Mutations in a minibinder against a DUF1934 protein

The target is a DUF1934 domain-containing protein from Paucilactobacillus.

Target sequence: MNKIKQKNNVQVKLKTTIIQPEGREEFEFSEPGQFIQMGGAYYLRYTEIQDGIETPVTFKFMDQSVVLTRHSDNRARFEFQLGKSIATHYQSAYGMMNLSVVTKKMVLNLNENENNGELWVDYELKSVDNVIGKYQIRLQFFN

Starting binder, 82 residues: DDDDEIRLLLSRLPGFNRRERQELKIFIRLLIFFYKKEKSGDASEKEKEEARKMKKIVKKVKEKNKEIKEVFDEVEKLLEKD

A model of the two together, with the target as the first chain:
């Protein structure tokens, strides 16, 4: 056995808020998942189920960044680092878009020995220098 | 006011599931942004490159989805009234 891997069952609660001039829209989700320690990082994995469609989701937690990946035909990978603009290749049903994720606020609290934690992210999506959307993530997981 | 009409169009998008509808709104906002940048003549070389890529995508999407084509045509029509 050449590496250490720990996996623990957790309950995942996620709320995503989309803030737009025409109003706010919220997506809420509560599903079982797994909290995984591997190498120098922690991972939260679960499957979003919306209208019967299953989308595997991974949060990777690192010292100063969080990576969110939705694993579907329309893969999206967002990297959050407080105060930074980070490019993403956003794969949508309409094609590949070159966007940037700008993280305005981020609070991450991991209690890895107790397999719980929370993440609050406020971010913007930009194309070049134009803000096209504002978003909030409120994530909790616990066992 | 063109901005108000575009907002109303975005609020009345077709009955895709909620996530698909939000992706379409993102795409339409990009289309509007690049159209205005080209019309004003302010586009940087990077912005011109992204606009070119967007135009290719719009052409392909219009060919494959009549409902989305109608939405894109309406947005373009509204933008031309500026």
């Amino acid at each position: 056995m050449n590496k250490i891997k720990q996996k623990n069952n957790v309950q995942v609660k996620l709320k995503t808020t989309i803030i737009q001039p025409e109003g706010r829209e919220e997506f809420e989700f509560s599903e079982p998942g797994q909290f995984i320690q591997m190498g120098g990082a922690y991972y939260l994995r679960y499957t979003e189920i919306q209208d019967g469609i299953e989308t595997p989701v991974t949060f990777k937690f690192m010292d100063q960044s969080v990576v969110l990946t939705r694993h579907s035909d329309n893969r999206a990978r967002f990297e959050f680092q407080l105060g930074k603009s980070i490019a993403t290749h956003y794969q949508s049903a309409y094609g590949m878009m070159n966007l940037s994720v700008v993280t305005k606020k981020m609070v991450l609290n991991l209690n890895e020995n107790e397999n719980n934690g929370e993440l609050w992210v406020d971010y913007e999506l930009k194309s070049v220098d134009n803000v096209i959307g504002k978003y909030q993530i409120r994530l909790q997981f616990f066992n | 006011d063109d901005d108000d009409e575009i907002r109303l169009l975005l609020s009345r998008l077709p009955g895709f599931n909620r996530r698909e509808r939000q992706e379409l709104k993102i795409f339409i906002r990009l289309l509007i942004f690049f159209y205005k940048k080209e019309k004003s003549g302010d586009a940087s070389e990077k912005e011109k490159e992204e606009a070119r890529k967007m135009k290719k995508i719009v052409k392909k999407v219009k060919e494959k989805n009549k409902e989305i084509k109608e939405v894109f045509d309406e947005v373009e029509k509204l933008l031309e009234k500026d």

Every structure and binding effect described here is a computed prediction, not a measurement.

Step 1. Q: Do R18E and R21I affect how the starting binder, the first reference, binds the target? A: They seem to: predicted binding weakens. In helix 2 of the reference, Arg18 lies against target Phe27, forms a salt bridge with Glu25 and hydrogen-bonds to the Glu26 backbone; binder Arg21 has no lasting contact. The variant cannot be placed reliably. Charge repulsion from target Glu25 is a plausible cause, though neither mutation is tested alone.

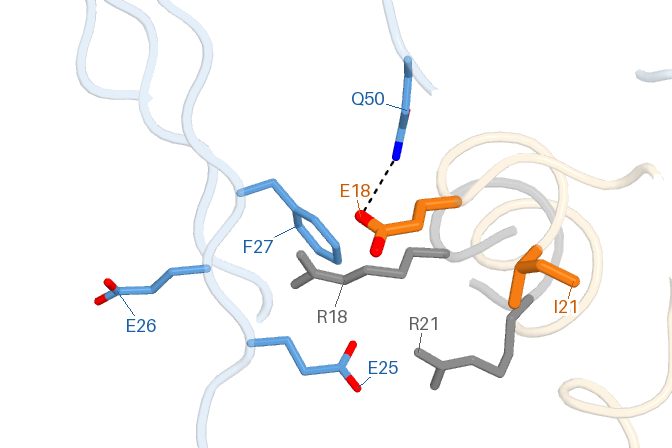
R18E and R21I near target Glu25, Glu26 and Phe27, with old side chains gray, new ones orange and target residues blue. Throughout, dashed lines are the polar contacts of just the one model drawn; some don't hold up in repeat predictions, and the text doesn't count them.

Step 2. Q: Is the R7M, R18P, R19M variant predicted to bind more tightly than the reference? A: No, about as tightly. The binder gives up the salt bridges from Arg18 to target Glu25 and Arg19 to target Glu48, but Arg19's like-charge encounter with target Arg70 also disappears. Pro18 and Met19 rest on target Phe27, Met7 meets target Glu22, and binder Lys25 pairs with target Glu25. Gains may offset losses.

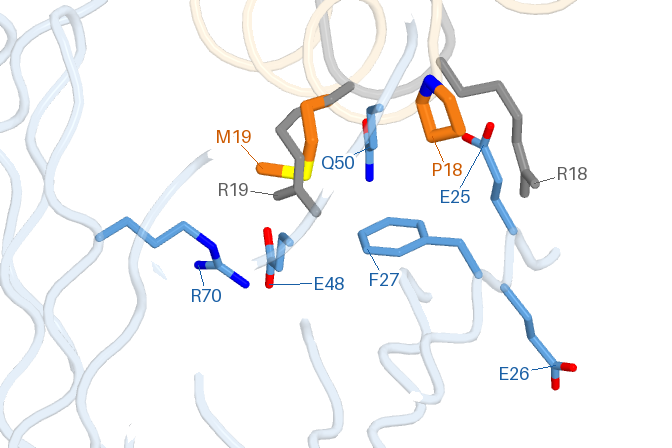
R19M and R18P near target Glu25, Phe27, Glu48 and Arg70.

Step 3. Q: What happens to binding in the L24F variant? A: It likely stays put. Leucine and phenylalanine at this helix 2 position both lean on Tyr94 in a target loop, so the ring seems to add little to an existing hydrophobic contact.

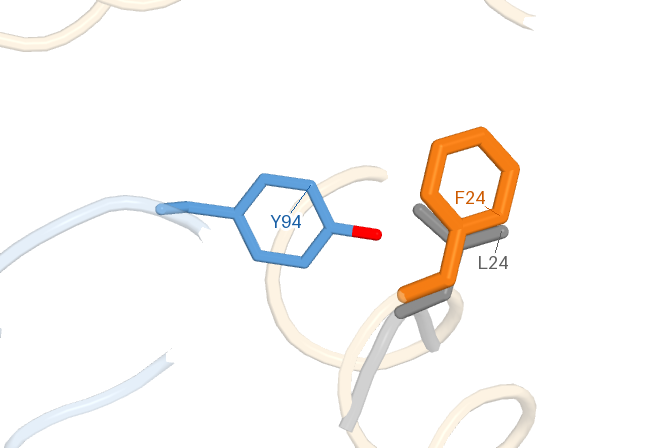
L24F beside target Tyr94.

Step 4. Q: Does V61S damage binding to the target? A: It doesn't; predicted binding is stable. Val61, in binder helix 3, touches target Tyr94, whereas serine hydrogen-bonds to that residue's backbone. The polar bond may compensate for the lost nonpolar contact.

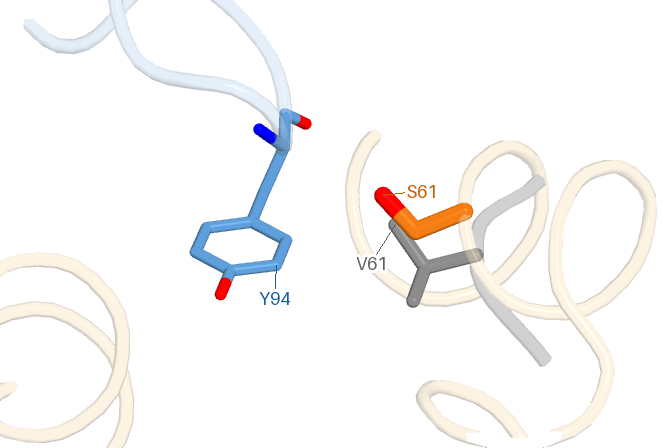
V61S beside target Tyr94.

Step 5. Q: Do Q22Y and E50H affect binding? A: They don't appear to, although the modelled binder shifts. Tyr22 keeps Gln22's contact with target Ile18, Glu25 and Phe27 but lacks its hydrogen bonds to Gln20 and Glu25. In helix 3, Glu50's hydrogen bond to target Asn98 gives way to His50 bonding with target Ser127 and touching Val128. The exchange looks roughly even.

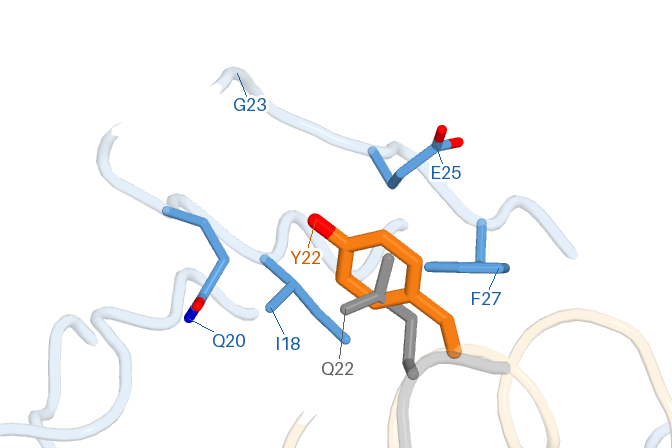
Q22Y among target Ile18, Gln20, Glu25 and Phe27.

Step 6. Q: Is the I26Y, L30K variant predicted to bind more tightly than the reference? A: No, less tightly. Ile26 and Leu30, a turn apart in helix 2, both cover Ile132 on a target strand. The variant has no trustworthy placement. A hydroxyl and a charge may suit this hydrophobic surface poorly, but their effects cannot be separated.

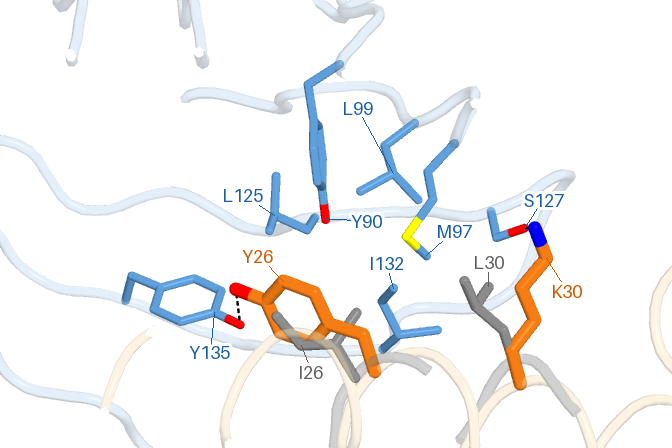
I26Y and L30K near target Met97, Leu125 and Ile132.

Step 7. Q: What happens to binding in the N17K, E23N variant? A: It likely holds steady. Binder Asn23 preserves Glu23's hydrogen bond to target Tyr90, suggesting that a charge is unnecessary there. Loop residue Lys17 rests on target Ile53, which Asn17 only grazes. Binder Arg18 loses its salt bridge to target Glu25 while its backbone gains a hydrogen bond to target Asp51.

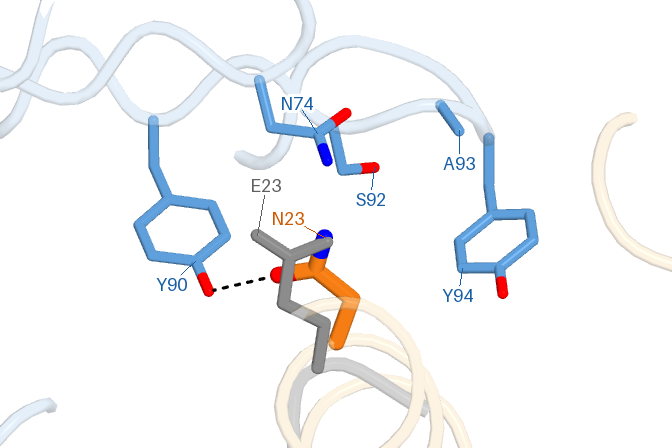
E23N near target Tyr90, Ser92 and Tyr94.

Step 8. Q: Does I57M damage binding to the target? A: It doesn't; predicted binding improves greatly, and this variant becomes the reference. In helix 3, Ile57 touches target Tyr94, while Met57 lies against neighboring Gly95. A long, flexible side chain may fit more closely where glycine leaves the backbone exposed, although the contacts alone hardly explain so large a gain.

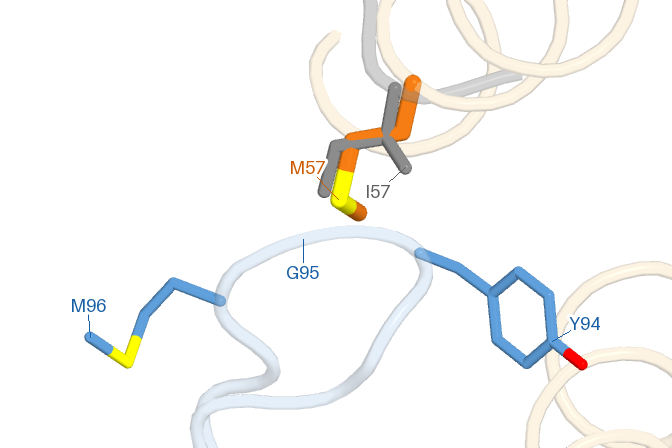
I57M beside target Tyr94, Gly95 and Met96.

Step 9. Q: Do N17D, R18A and K25L affect binding? A: They seem to: predicted binding weakens sharply. Binder Asp17 touches target Gln50, and Ala18 keeps only Arg18's contact with target Phe27. Leu25 loses Lys25's bonds to target Gln20 and Glu22, and binder Gln22 loses its hydrogen bonds too. Removing positive charges and adding a negative one probably suits this acidic region badly. Unlike in step 2, no Lys25 remains to compensate.

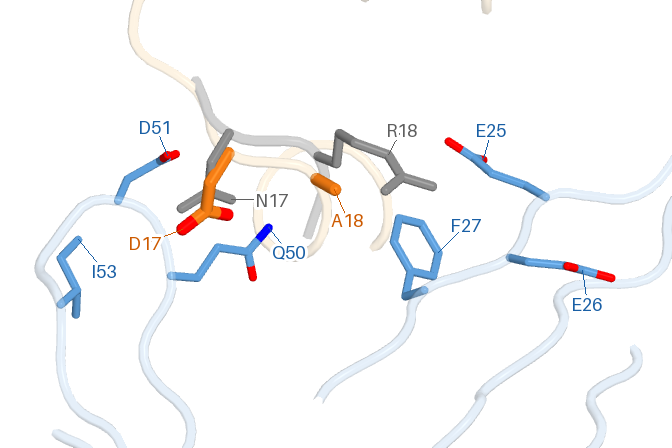
R18A and N17D near target Glu25, Phe27, Gln50 and Asp51.

Step 10. Q: Is the R29Y, F34L variant predicted to bind more tightly than the reference? A: No, less tightly. In helix 2, Tyr29 lies along target Gln20, Pro21 and Glu22 and hydrogen-bonds to Glu22, where Arg29 only skims the surface. Leu34 loses Phe34's faint contact with target Ser127. These contacts do not explain the decline, though losing a positive charge near target Glu22 might contribute.

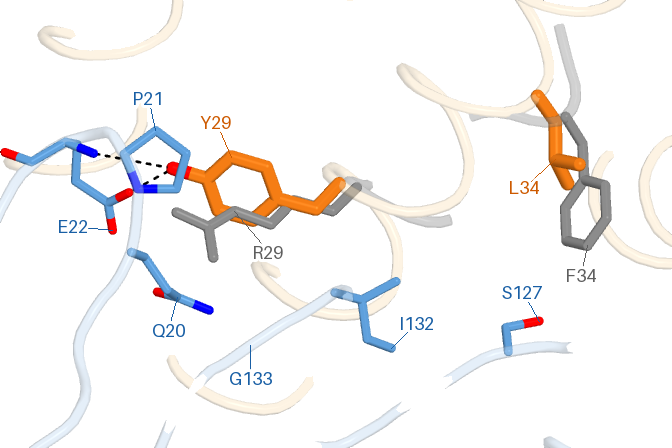
R29Y and F34L with target Gln20, Pro21, Glu22 and Ser127.

Step 11. Q: What happens to binding in the I26F, V61T variant? A: It likely goes up, and both mutations join the reference. Binder Ile26 reaches only target Ile132, but Phe26 also meets Met97, Leu99 and Leu125. Thr61 keeps valine's contact with target Tyr94, and binder Arg19 gains a hydrogen bond to target Gln50. Fuller coverage of the hydrophobic patch is an attractive explanation, but neither mutation is isolated.

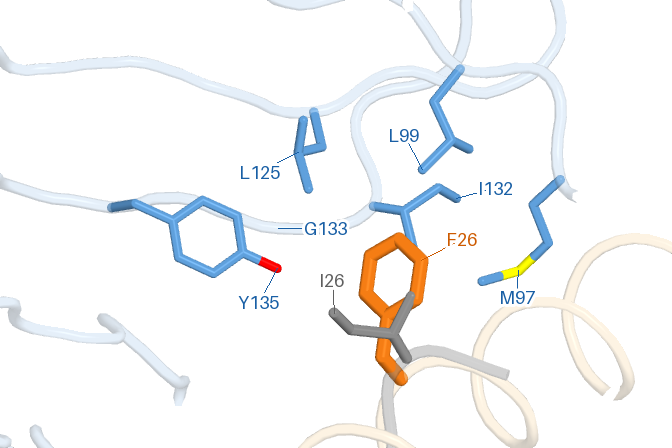
I26F among target Met97, Leu99, Leu125 and Ile132.

Step 12. Q: Do D3A and Q22R damage binding to the target? A: They don't; predicted binding is stable, and the reference stays. In helix 1, Ala3 removes a negative charge near target Glu22. Arg22 keeps contact with target Phe27 but exchanges Gln22's hydrogen bonds to target Gln20 and Glu25 for one to Gln50. Binder Arg18 also leaves target Glu25, so reduced repulsion may balance lost bonds.

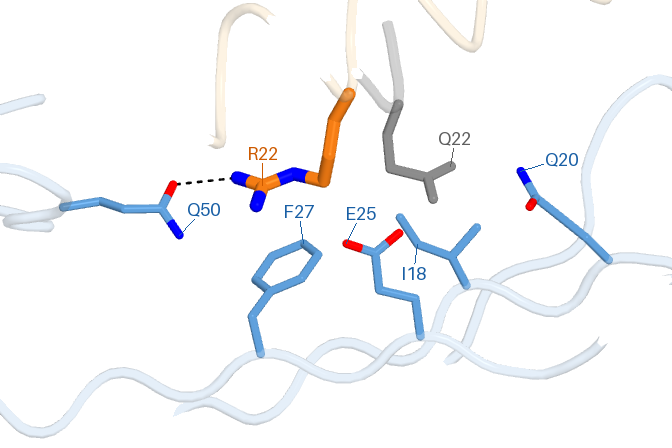
Q22R near target Gln20, Glu25, Phe27 and Gln50.

Step 13. Q: Do R18N, F26Y and K46R affect binding? A: They seem to: predicted binding falls steeply. Binder Asn18 lacks Arg18's bonds to target Glu25 and Glu26. Tyr26 hydrogen-bonds to target Tyr135 but loses Phe26's hydrophobic contacts, while Arg46 in helix 3 gains a salt bridge to target Asp129. Both variants containing Tyr26 fare poorly, which casts suspicion on its hydroxyl without proving it responsible.

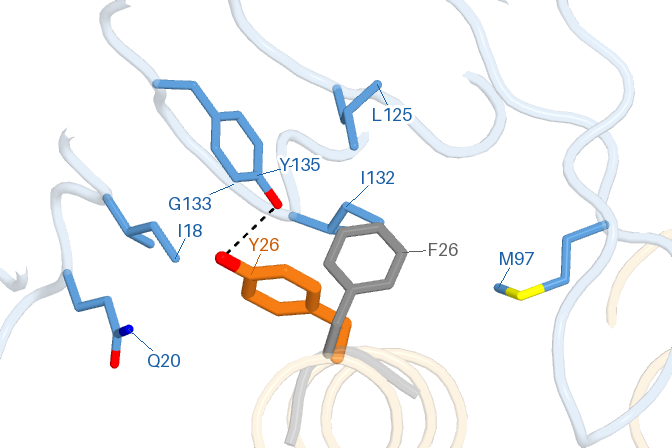
F26Y near target Met97, Leu125, Ile132 and Tyr135.

Step 14. Q: Is the L24K, E50L variant predicted to bind more tightly than the reference? A: No, far less tightly. In the reference, Leu24 touches target Tyr94 and Glu50 touches target Val128; the variant has no dependable bound arrangement. Position 24 tolerates phenylalanine, so lysine's charge may disrupt a hydrophobic contact, although E50L could also be responsible.

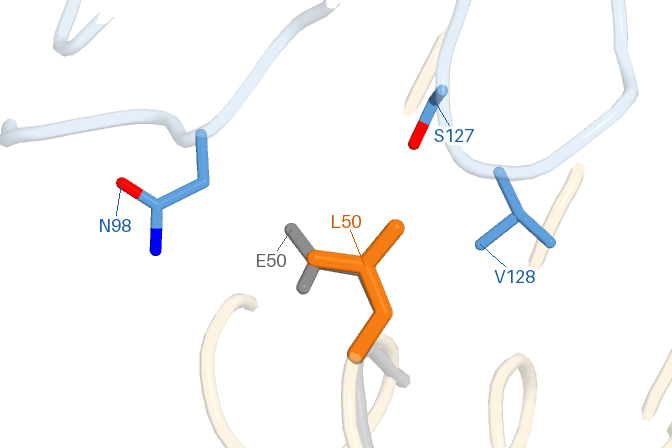
E50L near target Asn98, Ser127 and Val128.

Step 15. Q: What happens to binding in the D3A, F33I, F34I variant? A: It likely rises, and all three mutations enter the reference. Ala3 removes the like charge near target Glu22. In helix 2, Ile33 keeps Phe33's contact with target Asn130, while Ile34 lets go of target Ser127. Binder Leu30 now reaches that serine, and binder Lys37 hydrogen-bonds to target Asn130. Smaller side chains may let the helix settle closer, but the credit cannot be divided.

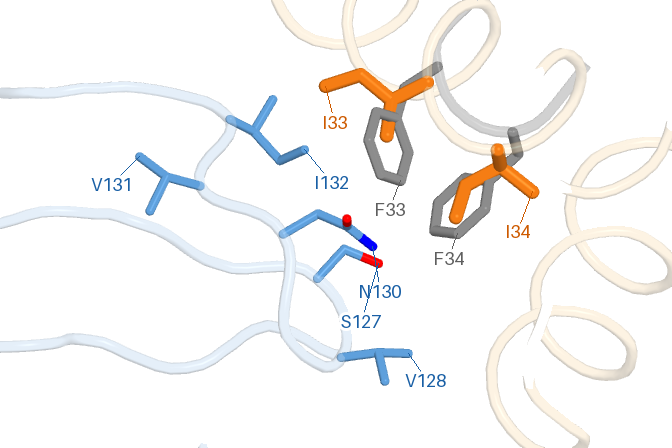
F33I and F34I near target Ser127, Val128 and Asn130.

Step 16. Q: Does T61I damage binding to the target? A: It does; predicted binding suffers. Ile61 touches target Tyr94 as Thr61 does, but the binder loses hydrogen bonds from Glu23 to target Tyr90 and Lys25 to target Gln20, along with Leu30's contact with target Ser127. Since valine, serine and threonine are tolerated, isoleucine's extra bulk may nudge the binder out of place.

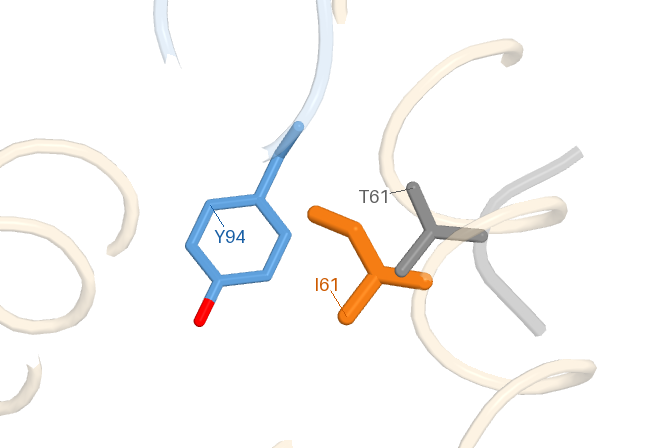
T61I beside target Tyr94.

Step 17. Q: Do Q22R and R29K affect binding? A: They seem to: predicted binding weakens. Arg22 again trades Gln22's bonds to target Gln20 and Glu25 for one to Gln50, and binder Arg19 loses its hold on target Gln50 and Phe27. Lys29, like Arg29, only brushes the target. The arginines may compete for Gln50, but Q22R is tolerated alongside D3A in step 12, so the cause remains uncertain.

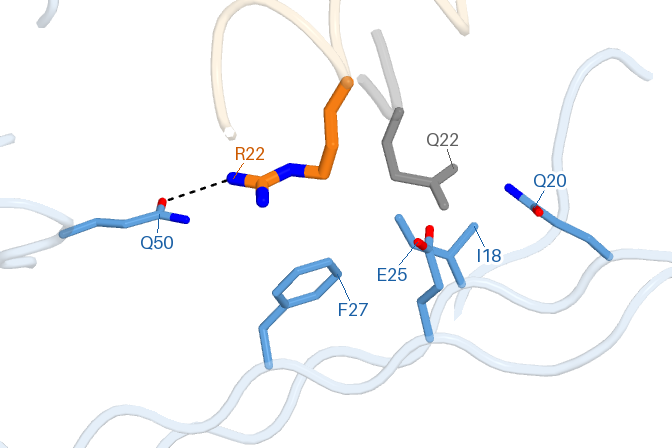
Q22R with target Ile18, Gln20, Glu25, Phe27 and Gln50.

The best design is the reference from step 15, carrying D3A, I26F, F33I, F34I, I57M and V61T. It is predicted to bind far better than the start, with a confidently modelled interface.

Final sequence: DDADEIRLLLSRLPGFNRRERQELKFFIRLLIIIYKKEKSGDASEKEKEEARKMKKMVKKTKEKNKEIKEVFDEVEKLLEKD

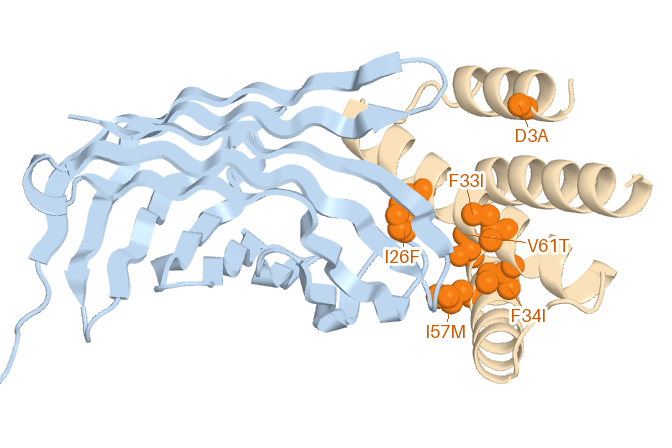
The final complex, with the target pale blue, the binder pale orange and side chains that differ from the start as orange spheres.

The predictions favor a binder that surrounds the target's Tyr94 and Gly95 loop with mostly hydrophobic side chains: methionine at 57, the clearest single gain, leucine or phenylalanine at 24, and a small residue such as threonine at 61, supported by Phe27, Ile68 and Phe72. They also favor binder Phe26 and Leu30 over the patch around target Ile132, with isoleucines at 33 and 34 and Lys37 reaching target Asn130.

On the polar side, they favor binder Arg18, Arg19, Gln22 and Lys25 facing target Gln20, Glu22, Glu25 and Glu48, although some replacements are tolerated, and a hydrogen-bonding residue at 23 for target Tyr90. Isoleucine at 61 is disfavored. On the weaker evidence of combined mutations, so are tyrosine at 26, lysine at 24 or 30, and added negative charge facing the target's acidic residues.